Side-chain replacements in an antibody Fv modelled against a rhodanese domain-containing protein

Target, a rhodanese domain-containing protein from Flavobacteriales: MKTICPKECKLKMQDNPSLKVVDIREAFEYEFCNLGNVHIPMQDFLDNVDSLDKTKTYVLMCKSGNRASALANLLICEKGLNNILVMEGGIMGWKEKNDPSLNIE

Starting Fv, heavy and light variable domains: VH: EVQLQESGPGLVKPSETLSLTCTVSGFKGSIRGMSWVRQPPGKGLEWLGVMYGIGRTDYNSVFKSRLTISKDNSKNQVSLKLSSVTAADTAVYYCARRRQGQNVFAYWGQGTLVTVSS VL: DIVLTQSPDSLAVSLGERATINCRASESTRDIGLPDEHWFQQKPGQPPKLLIYRGSKRASGIPDRFSGSGSRTDFTLTISSLQAEDVAVYYCHQWDNNPYTFGGGTKVEIK

Predicted complex (target, then binder):
């Protein structure tokens, strides 16, 4: 399982259209605060992983990184995927490194 | 059960600001994502924008320069302001929000007709 | 902007017959292949009512004569046996790319 820090992720998003950040949190979390990323709750992502575009890199973002790490490990172990990254610290890590003004419930 | 109700003046003069309020009931806690959608008479639906719990908004780019969505948590209200209105802004205005388990617009208000006329 | 083009604009179907409504997105709305297109029914004087979400899942309380299918850019709503209460305008909708758009609507009538 590979990770990416929020600062590096922010820079790569600006210049790399093949890098996709996916917010895998539940709807109530997204509806409170989000970064404008594609929102695919964890179970929906897992259920549809066979349709994943292998030419893209997907950065999974949850609240703290724990759910994203669990999902990434499952995808690597069961599907052999190599195009999955986990955002270190999730949206909390993004707040810390990129935008301290965020309020995350 | 969550209920949504739009309110505001039914008639607005051209060039003025249209102002509507959506009151949320049957829910405790902070207001979370709320969208405004409108429908001109005899025409289809147009999404205007959404406000999230923290107050961040996403607006339809067509309306962005004229549109403000805000909230008042103490009154459980989300408000819509559309400035510099014309006859083209005559429509039924709805507030709508997503249901947690389905993540899609399952809760809609009844809508309120706003007519822009001299 | 993702444009959703519905066809036909109107459809007259005999009671008990099949009604088929198409929606085409100008580009794919998702990279992972899960359709995030939804179908709404709207009767005169009423707000839209959710029928189908994420391409194929029926909303609570929706009869099984309503079904959705499709992927990427092409989506279909099917009413397998039209009933009188199904006379309405039907809209497809996407919630993945701002602006979140609706199709132009398809009016379904009894022939």
């Amino acid at each position: 399982m590979k990770t990416i820090c929020p600062k590096e992720c922010k820079l790569k998003m600006q210049d790399n259209p093949s890098l996709k950040v996916v917010d895998i949190r539940e709807a109530f979390e997204y509806e409170f605060c989000n970064l404008g990323n594609v929102h695919i709750p964890m179970q929906d992502f897992l259920d549809n992983v066979d349709s994943l575009d292998k030419t893209k890199t997907y950065v999974l973002m949850c609240k703290s990184g724990n759910r994203a790490s669990a999902l990434a490990n499952l995808l690597i172990c069961e599907k052999g995927l190599n195009n999955i990254l986990v955002m270190e610290g999730g949206i909390m890590g993004w707040k810390e490194k990129n935008d301290p003004s965020l309020n995350i419930e | 059960e969550v209920q949504l109700q739009e309110s505001g003046p039914g008639l607005v003069k051209p060039s003025e600001t249209l102002s509507l309020t959506c009151t949320v009931s049957g829910f405790k806690g902070s207001i979370r994502g709320m969208s405004w959608v409108r429908q001109p008479p005899g025409k289809g639906l147009e999404w205007l924008g959404v406000m999230y719990g923290i107050g961040r908004t996403d607006y339809n780019s067509v309306f962005k320069s004229r549109l403000t969505i805000s909230k008042d948590n103490s009154k459980n209200q989300v408000s819509l302001k559309l400035s510099s209105v014309t006859a083209a802004d005559t429509a039924v205005y709805y507030c709508a929000r997503r249901r947690q388990g389905q993540n899609v617009f399952a809760y809609w208000g009844q809508g309120t007709l706003v007519t822009v006329s001299s | 902007d993702i444009v959703l083009t519905q066809s036909p604009d109107s459809l007259a179907v005999s009671l008990g017959e099949r009604a088929t409504i198409n929606c085409r997105a100008s580009e794919s709305t998702r990279d992972i292949g899960l359709p995030d297109e939804h179908w709404f029914q709207q009767k005169p004087g009423q707000p839209p009512k959710l029928l189908i979400y994420r391409g194929s899942k029926r909303a609570s309380g929706i009869p099984d004569r309503f079904s959705g299918s499709g992927s990427r850019t092409d989506f279909t709503l099917t009413i397998s046996s039209l009933q009188a209460e199904d006379v309405a305008v039907y809209y497809c909708h996407q919630w993945d790319n701002n602006p979140y758009t609706f199709g132009g609507g398809t009016k379904v009538e009894i022939k």

Residues were numbered sequentially along each chain, not by an antibody numbering scheme. The site on the target included a helical stretch bearing Ala27, Phe28, Tyr30, Glu31 and Phe32, the loop from Cys33 onward, and Asn103 and Glu105 near the C terminus. The heavy chain of the starting Fv faced this region. The light chain lay against an adjoining surface that included target Lys20, Ile40, Asp44, Phe45 and Leu52.

All structures and binding effects described here were computed, and experiments might show something different. Each design was made from, and compared with, the best one up to that point, called the template.

The heavy-chain replacement R56L scored below the starting template. Arg56, in CDR-H2, had formed a hydrogen bond with target Asn34, and the model could not place the leucine variant reliably. Leucine has no side-chain donor, so losing that polar link was a plausible cause.

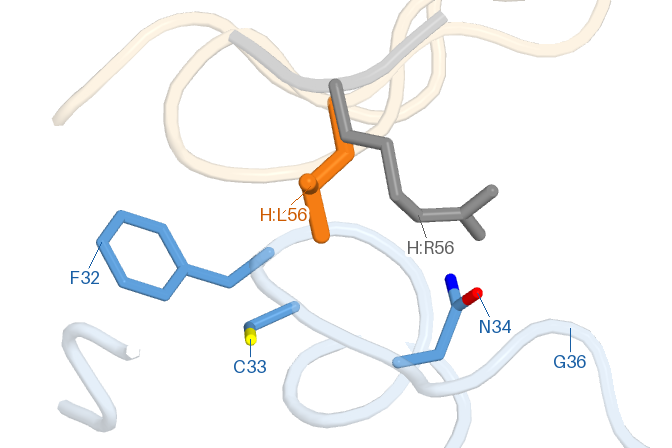
Heavy-chain R56L is overlaid on the template's pose near target Phe32, Cys33 and Asn34, with the old side chain gray, the new one orange and target residues blue. Dashes in these pictures mark polar contacts in a single prediction; the discussion ignores those that don't recur across predictions.

With heavy-chain R32N + light-chain D31N, the Fv was expected to be a weaker binder. Heavy-chain Arg32, in CDR-H1, had lain against target Phe28, Glu31 and Phe32, donated a hydrogen bond to the Phe28 backbone and formed a salt bridge with Glu105. Light-chain Asp31, in CDR-L1, had paired with target Lys20 and touched Lys56. Both replacements removed a charge that complemented the target, but the resulting pose was uncertain and their effects could not be separated.

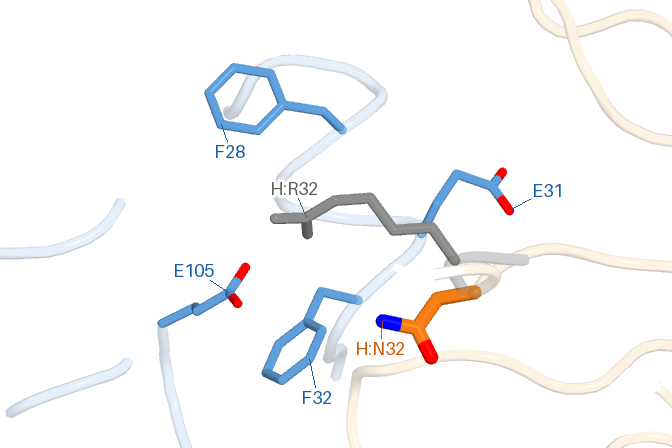
Heavy-chain R32N is overlaid on the template's pose beside target Phe28, Glu31, Phe32 and Glu105.

Heavy-chain G53E + light-chain D31S also scored below the template. Gly53, in CDR-H2, had made backbone-to-backbone hydrogen bonds with target Glu31 and Phe32. No dependable pose emerged for the variant. A glutamate might have crowded this close approach and repelled target Glu31, while serine could not reproduce the light-chain salt bridge to target Lys20.

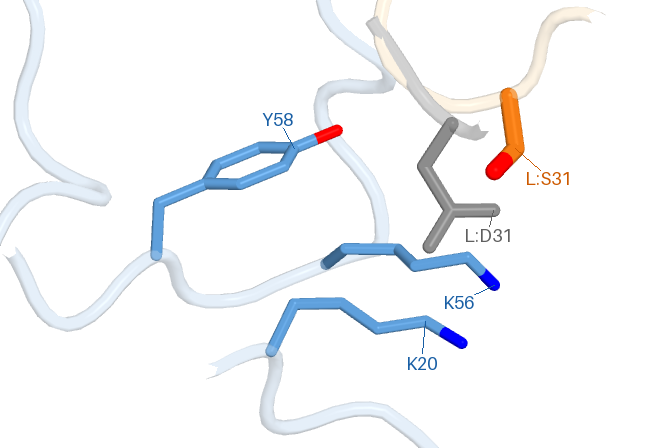
Light-chain D31S is shown with target Lys20, Lys56 and Tyr58.

Weaker binding was predicted for heavy-chain G33S + Y52S. In the template, Gly33 of CDR-H1 had been hydrogen-bonded to target Glu31 through their backbones, and the Tyr52 ring of CDR-H2 had rested on target Tyr30 and Glu31. The variant's placement was unresolved. Either added bulk at a close backbone contact or loss of the aromatic surface could have been responsible.

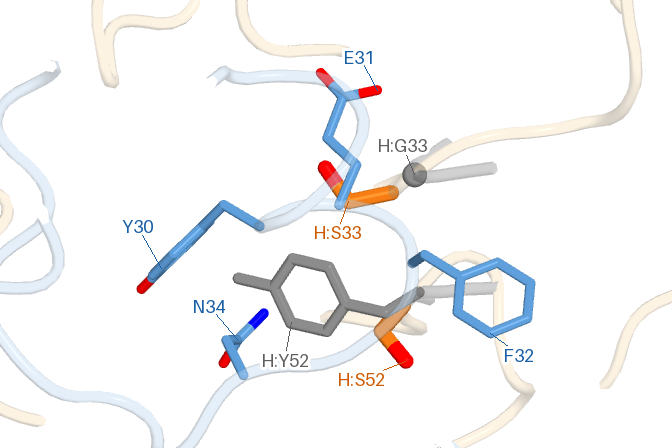
Heavy-chain G33S + Y52S is shown among target Tyr30, Glu31, Phe32 and Asn34.

Light-chain N98T scored about level with the template and was not retained. Neither asparagine nor threonine at this CDR-L3 position made a persistent contact with the target, consistent with the indifference to the exchange.

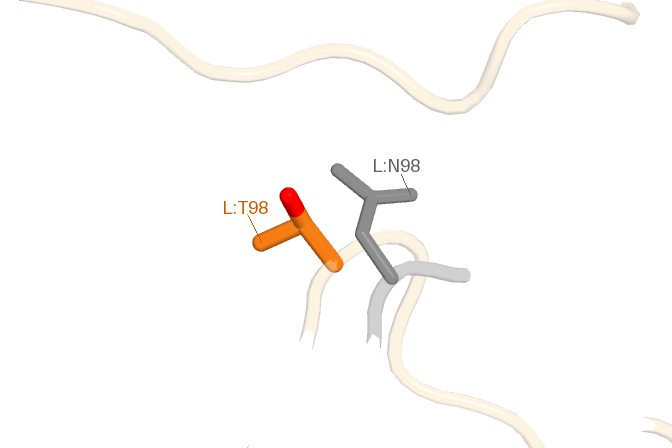
Light-chain N98T is shown with no target residue near enough to be drawn.

Heavy-chain I54A scored far above the template and took its place. Ile54, in CDR-H2, had formed a backbone hydrogen bond with target Phe32 and pressed against target Cys33 and Asn103. Alanine kept the hydrogen bond and the contact with target Asn103, but packed against Phe32 instead of Cys33. Because this was a lone replacement, the gain belonged to it. The branched isoleucine may have been too large for the space, with a methyl group letting the loop settle more comfortably against the end of the target helix.

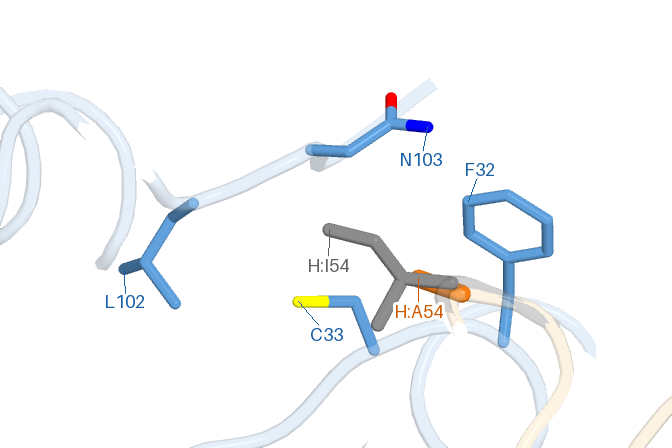
Heavy-chain I54A is shown with target Phe32, Cys33, Leu102 and Asn103.

On the Ala54 template, heavy-chain Y52L + G101R + N103D was expected to be a much weaker binder. Tyr52 had by then contacted target Asn34 as well as Tyr30 and Glu31. In CDR-H3, Gly101 had only grazed target Ala27, and heavy-chain Asn103 had formed a hydrogen bond with target His39. The model found no trustworthy arrangement for the variant. Removal of the ring, insertion of a long side chain and addition of a negative charge near an acidic stretch of the target were all possible causes.

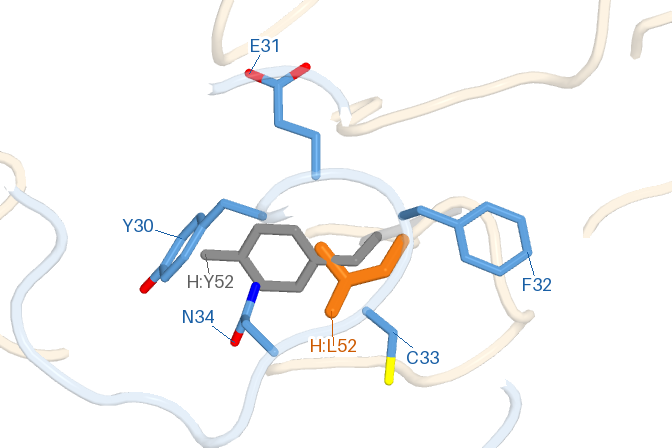
Heavy-chain Y52L is shown beside the target segment from Tyr30 to Asn34.

Heavy-chain Q100Y + light-chain D36F + N98T scored above the template, and all three replacements were carried forward. Gln100, in CDR-H3, had packed against target Ala27 and Phe28. Tyrosine preserved that packing and extended it to Glu31, while heavy-chain Arg98 acquired a hydrogen bond to target His39. The two light-chain positions had no lasting target contact before or after, and N98T had earlier been neutral alone. A broad ring covering more of the helix was therefore the most direct explanation, although an indirect contribution from light-chain Phe36 could not be excluded.

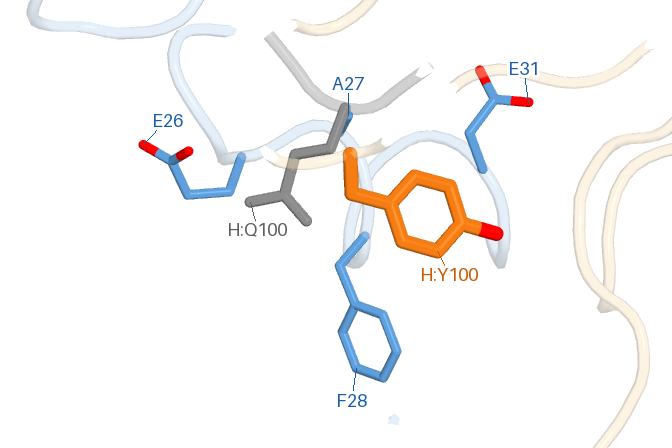
Heavy-chain Q100Y is shown with target Glu26, Ala27, Phe28 and Glu31.

The next design, heavy-chain I31R, scored below this new template. Ile31, in CDR-H1, had made no consistent target contact, whereas arginine reached target Phe32 and formed a salt bridge with Glu105. The design also gained a backbone hydrogen bond from heavy-chain Gly33 to target Glu31 and a salt bridge from light-chain Asp31 to target Lys56. However, heavy-chain Arg32 lost its hydrogen bond to the target Phe28 backbone and its packing on Phe28 and Glu31. The adjacent arginines may have competed for the same patch, with the new contacts worth less than those displaced.

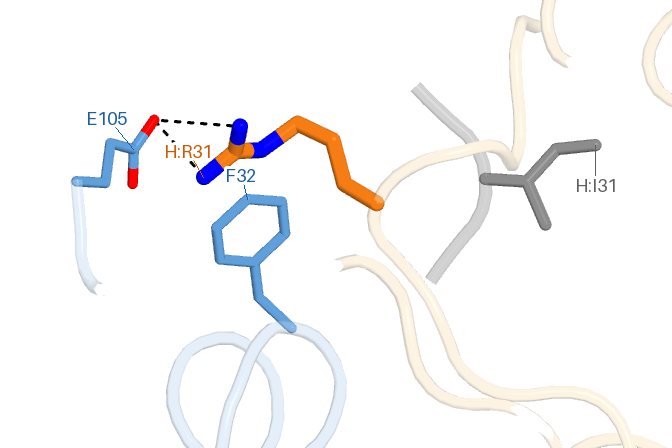
Heavy-chain I31R is shown with target Phe32 and Glu105.

Heavy-chain G33N was predicted to bind far more weakly than the template. The backbone hydrogen bond between Gly33 and target Glu31 gave way to simple packing by the asparagine. Heavy-chain Tyr52 also lost contact with target Tyr30 and Asn34, and heavy-chain Arg98 lost its hydrogen bond to target His39. This spread of losses suggested that the side chain wedged the surfaces apart where glycine had let them meet, which would also fit the earlier design containing heavy-chain Ser33.

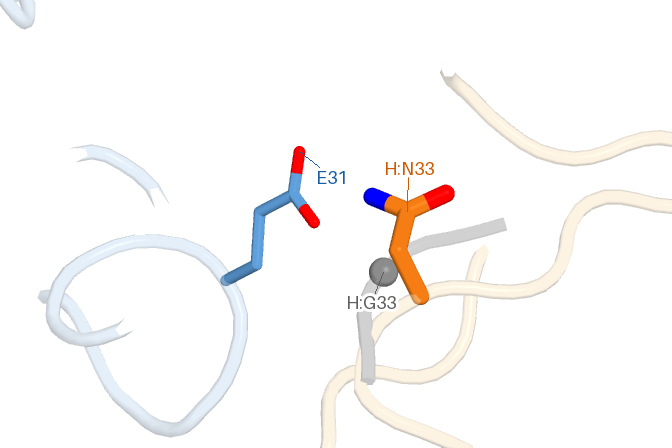
Heavy-chain G33N is shown next to target Glu31.

Tested alone, heavy-chain R32N scored below the template. Asparagine still touched target Glu31 and Phe32, but the Glu105 salt bridge and the packing and hydrogen bond at Phe28 disappeared. The short, neutral amide apparently lacked the reach and charge that let arginine span this patch.

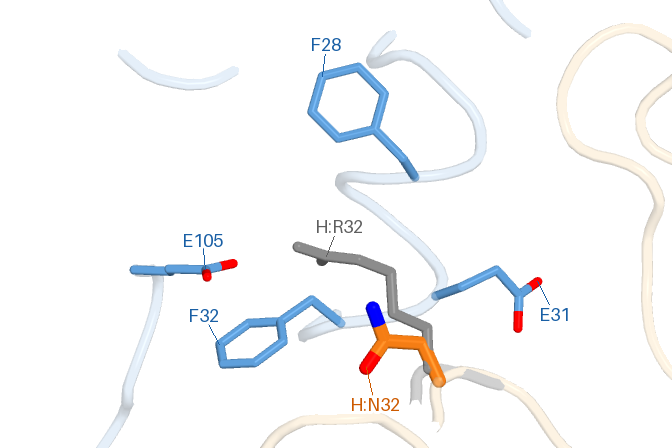
Heavy-chain R32N is shown with target Phe28, Glu31, Phe32 and Glu105.

Heavy-chain Y52N + light-chain I32M + D96V fell far below the template in score. Besides removing the heavy-chain ring from target Tyr30, Glu31 and Asn34, it changed light-chain Ile32, which had occupied a hydrophobic patch formed by target Ile40, Phe45 and Tyr58. Light-chain Asp96 had merely brushed target Val38 and His39. The pose was too uncertain to interpret. Serine, leucine and asparagine at heavy-chain position 52 had each appeared in a lower-scoring design, though never alone.

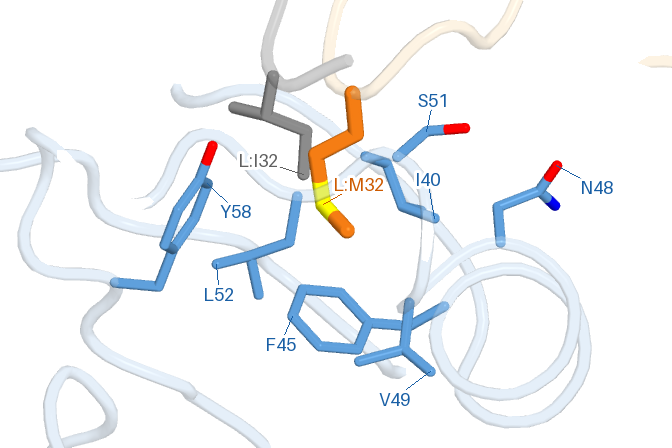
Light-chain I32M is shown near target Ile40, Phe45, Leu52 and Tyr58.

Much weaker binding was also expected for heavy-chain R32K + A54K. Lys32 kept the positive charge and the packing on target Glu31 and Phe32, yet, like asparagine, it failed to engage Phe28 or Glu105. This pointed to a need for the length and branched donor group of arginine. Lys54 retained the backbone hydrogen bond and packing at target Phe32 and added contacts with target Cys33 and Asn103, much as the original isoleucine had touched them. Renewed crowding there may have added to the loss.

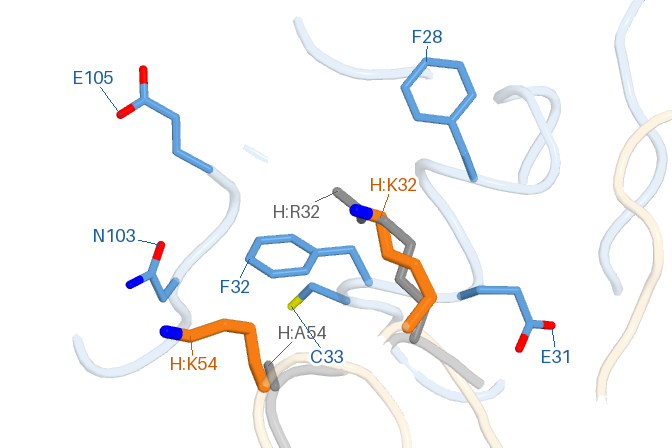
Heavy-chain R32K + A54K is shown with target Phe28, Glu31, Phe32, Cys33, Asn103 and Glu105.

Light-chain G33S + N97Y left the score essentially unchanged, and the template was kept. Gly33 of CDR-L1 and Asn97 of CDR-L3 had made only glancing contact with target Ser51 and Val38, respectively. Each new side chain packed against the same partner, but this fuller contact brought no evident net benefit.

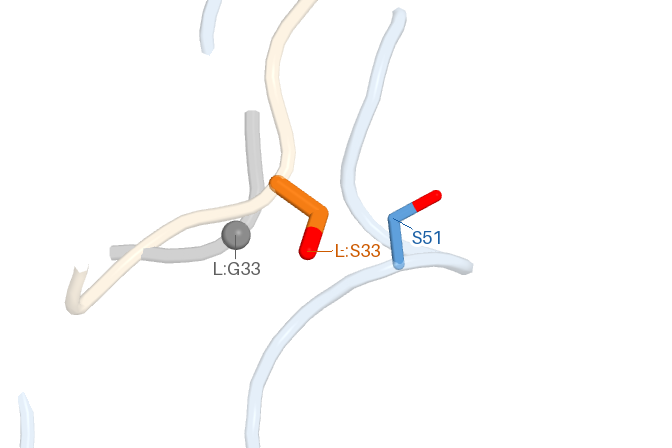
Light-chain G33S is shown beside target Ser51.

Heavy-chain R98K + light-chain G33V scored above the template and was adopted. In CDR-H3, Lys98 preserved the packing and salt bridge that arginine had made with target Glu31, but gave up the hydrogen bond to His39. Light-chain Val33, replacing a glycine that had scarcely reached target Ser51, packed against Ile40, Leu52 and Tyr58. Its neighbor, light-chain Ile32, withdrew from target Ile40 and Tyr58. Valine may have filled the hydrophobic patch more effectively, something polar serine had not done, but neither replacement was tested separately.

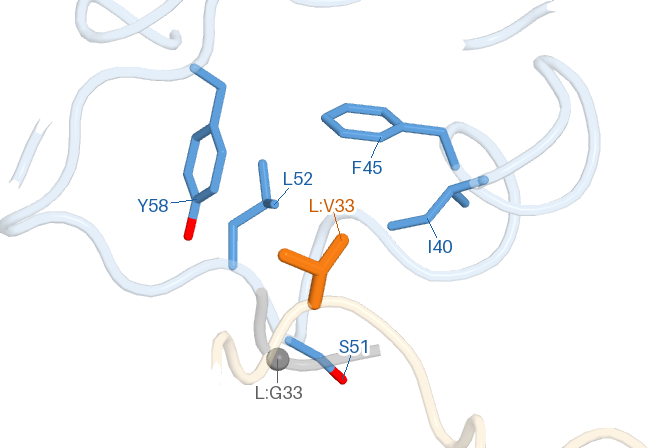
Light-chain G33V is shown with target Ile40, Phe45, Ser51, Leu52 and Tyr58.

This last design was the best overall. It carried heavy-chain I54A + R98K + Q100Y and light-chain G33V + D36F + N98T, had a confidently modelled interface, and was expected to be a far stronger binder than the starting Fv.

Final Fv: VH: EVQLQESGPGLVKPSETLSLTCTVSGFKGSIRGMSWVRQPPGKGLEWLGVMYGAGRTDYNSVFKSRLTISKDNSKNQVSLKLSSVTAADTAVYYCARKRYGQNVFAYWGQGTLVTVSS VL: DIVLTQSPDSLAVSLGERATINCRASESTRDIVLPFEHWFQQKPGQPPKLLIYRGSKRASGIPDRFSGSGSRTDFTLTISSLQAEDVAVYYCHQWDNTPYTFGGGTKVEIK

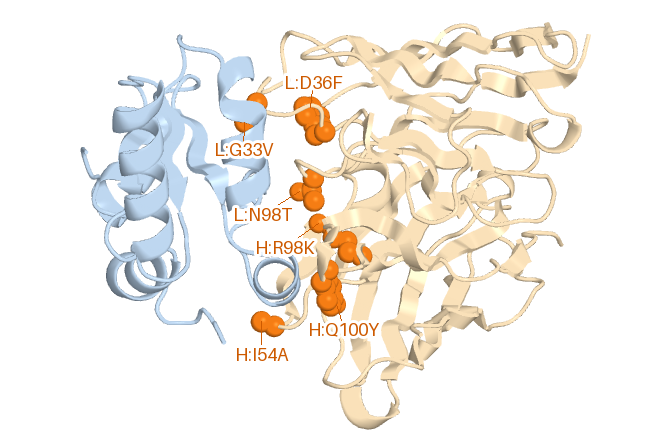
The final complex is shown with the target pale blue, the Fv pale orange and side chains differing from the start as orange spheres.

Overall, the predictions favored a heavy chain that brought its backbone close to target Glu31 and Phe32, with glycine at position 33, alanine at 54 and, less directly supported, glycine at 53. Around that core they favored heavy-chain Arg32 spanning target Phe28 and Glu105, Arg56 hydrogen-bonding to target Asn34, and a positive residue at 98 paired with target Glu31. Tyrosines at heavy-chain positions 52 and 100 covered the helix, although their support came from combined replacements.

On the light chain, the preferred design placed nonpolar Val33 and Leu34 around target Ile40, with Val33 also reaching Leu52 and Tyr58. Light-chain Arg54 paired with target Asp44, but neither it nor Leu34 was varied. The predictions argued against bulk at the close heavy-chain backbone contacts, against substitutes for heavy-chain Arg32, even lysine, and against a second arginine at position 31. Added contacts did not by themselves raise the score, particularly when they displaced established ones.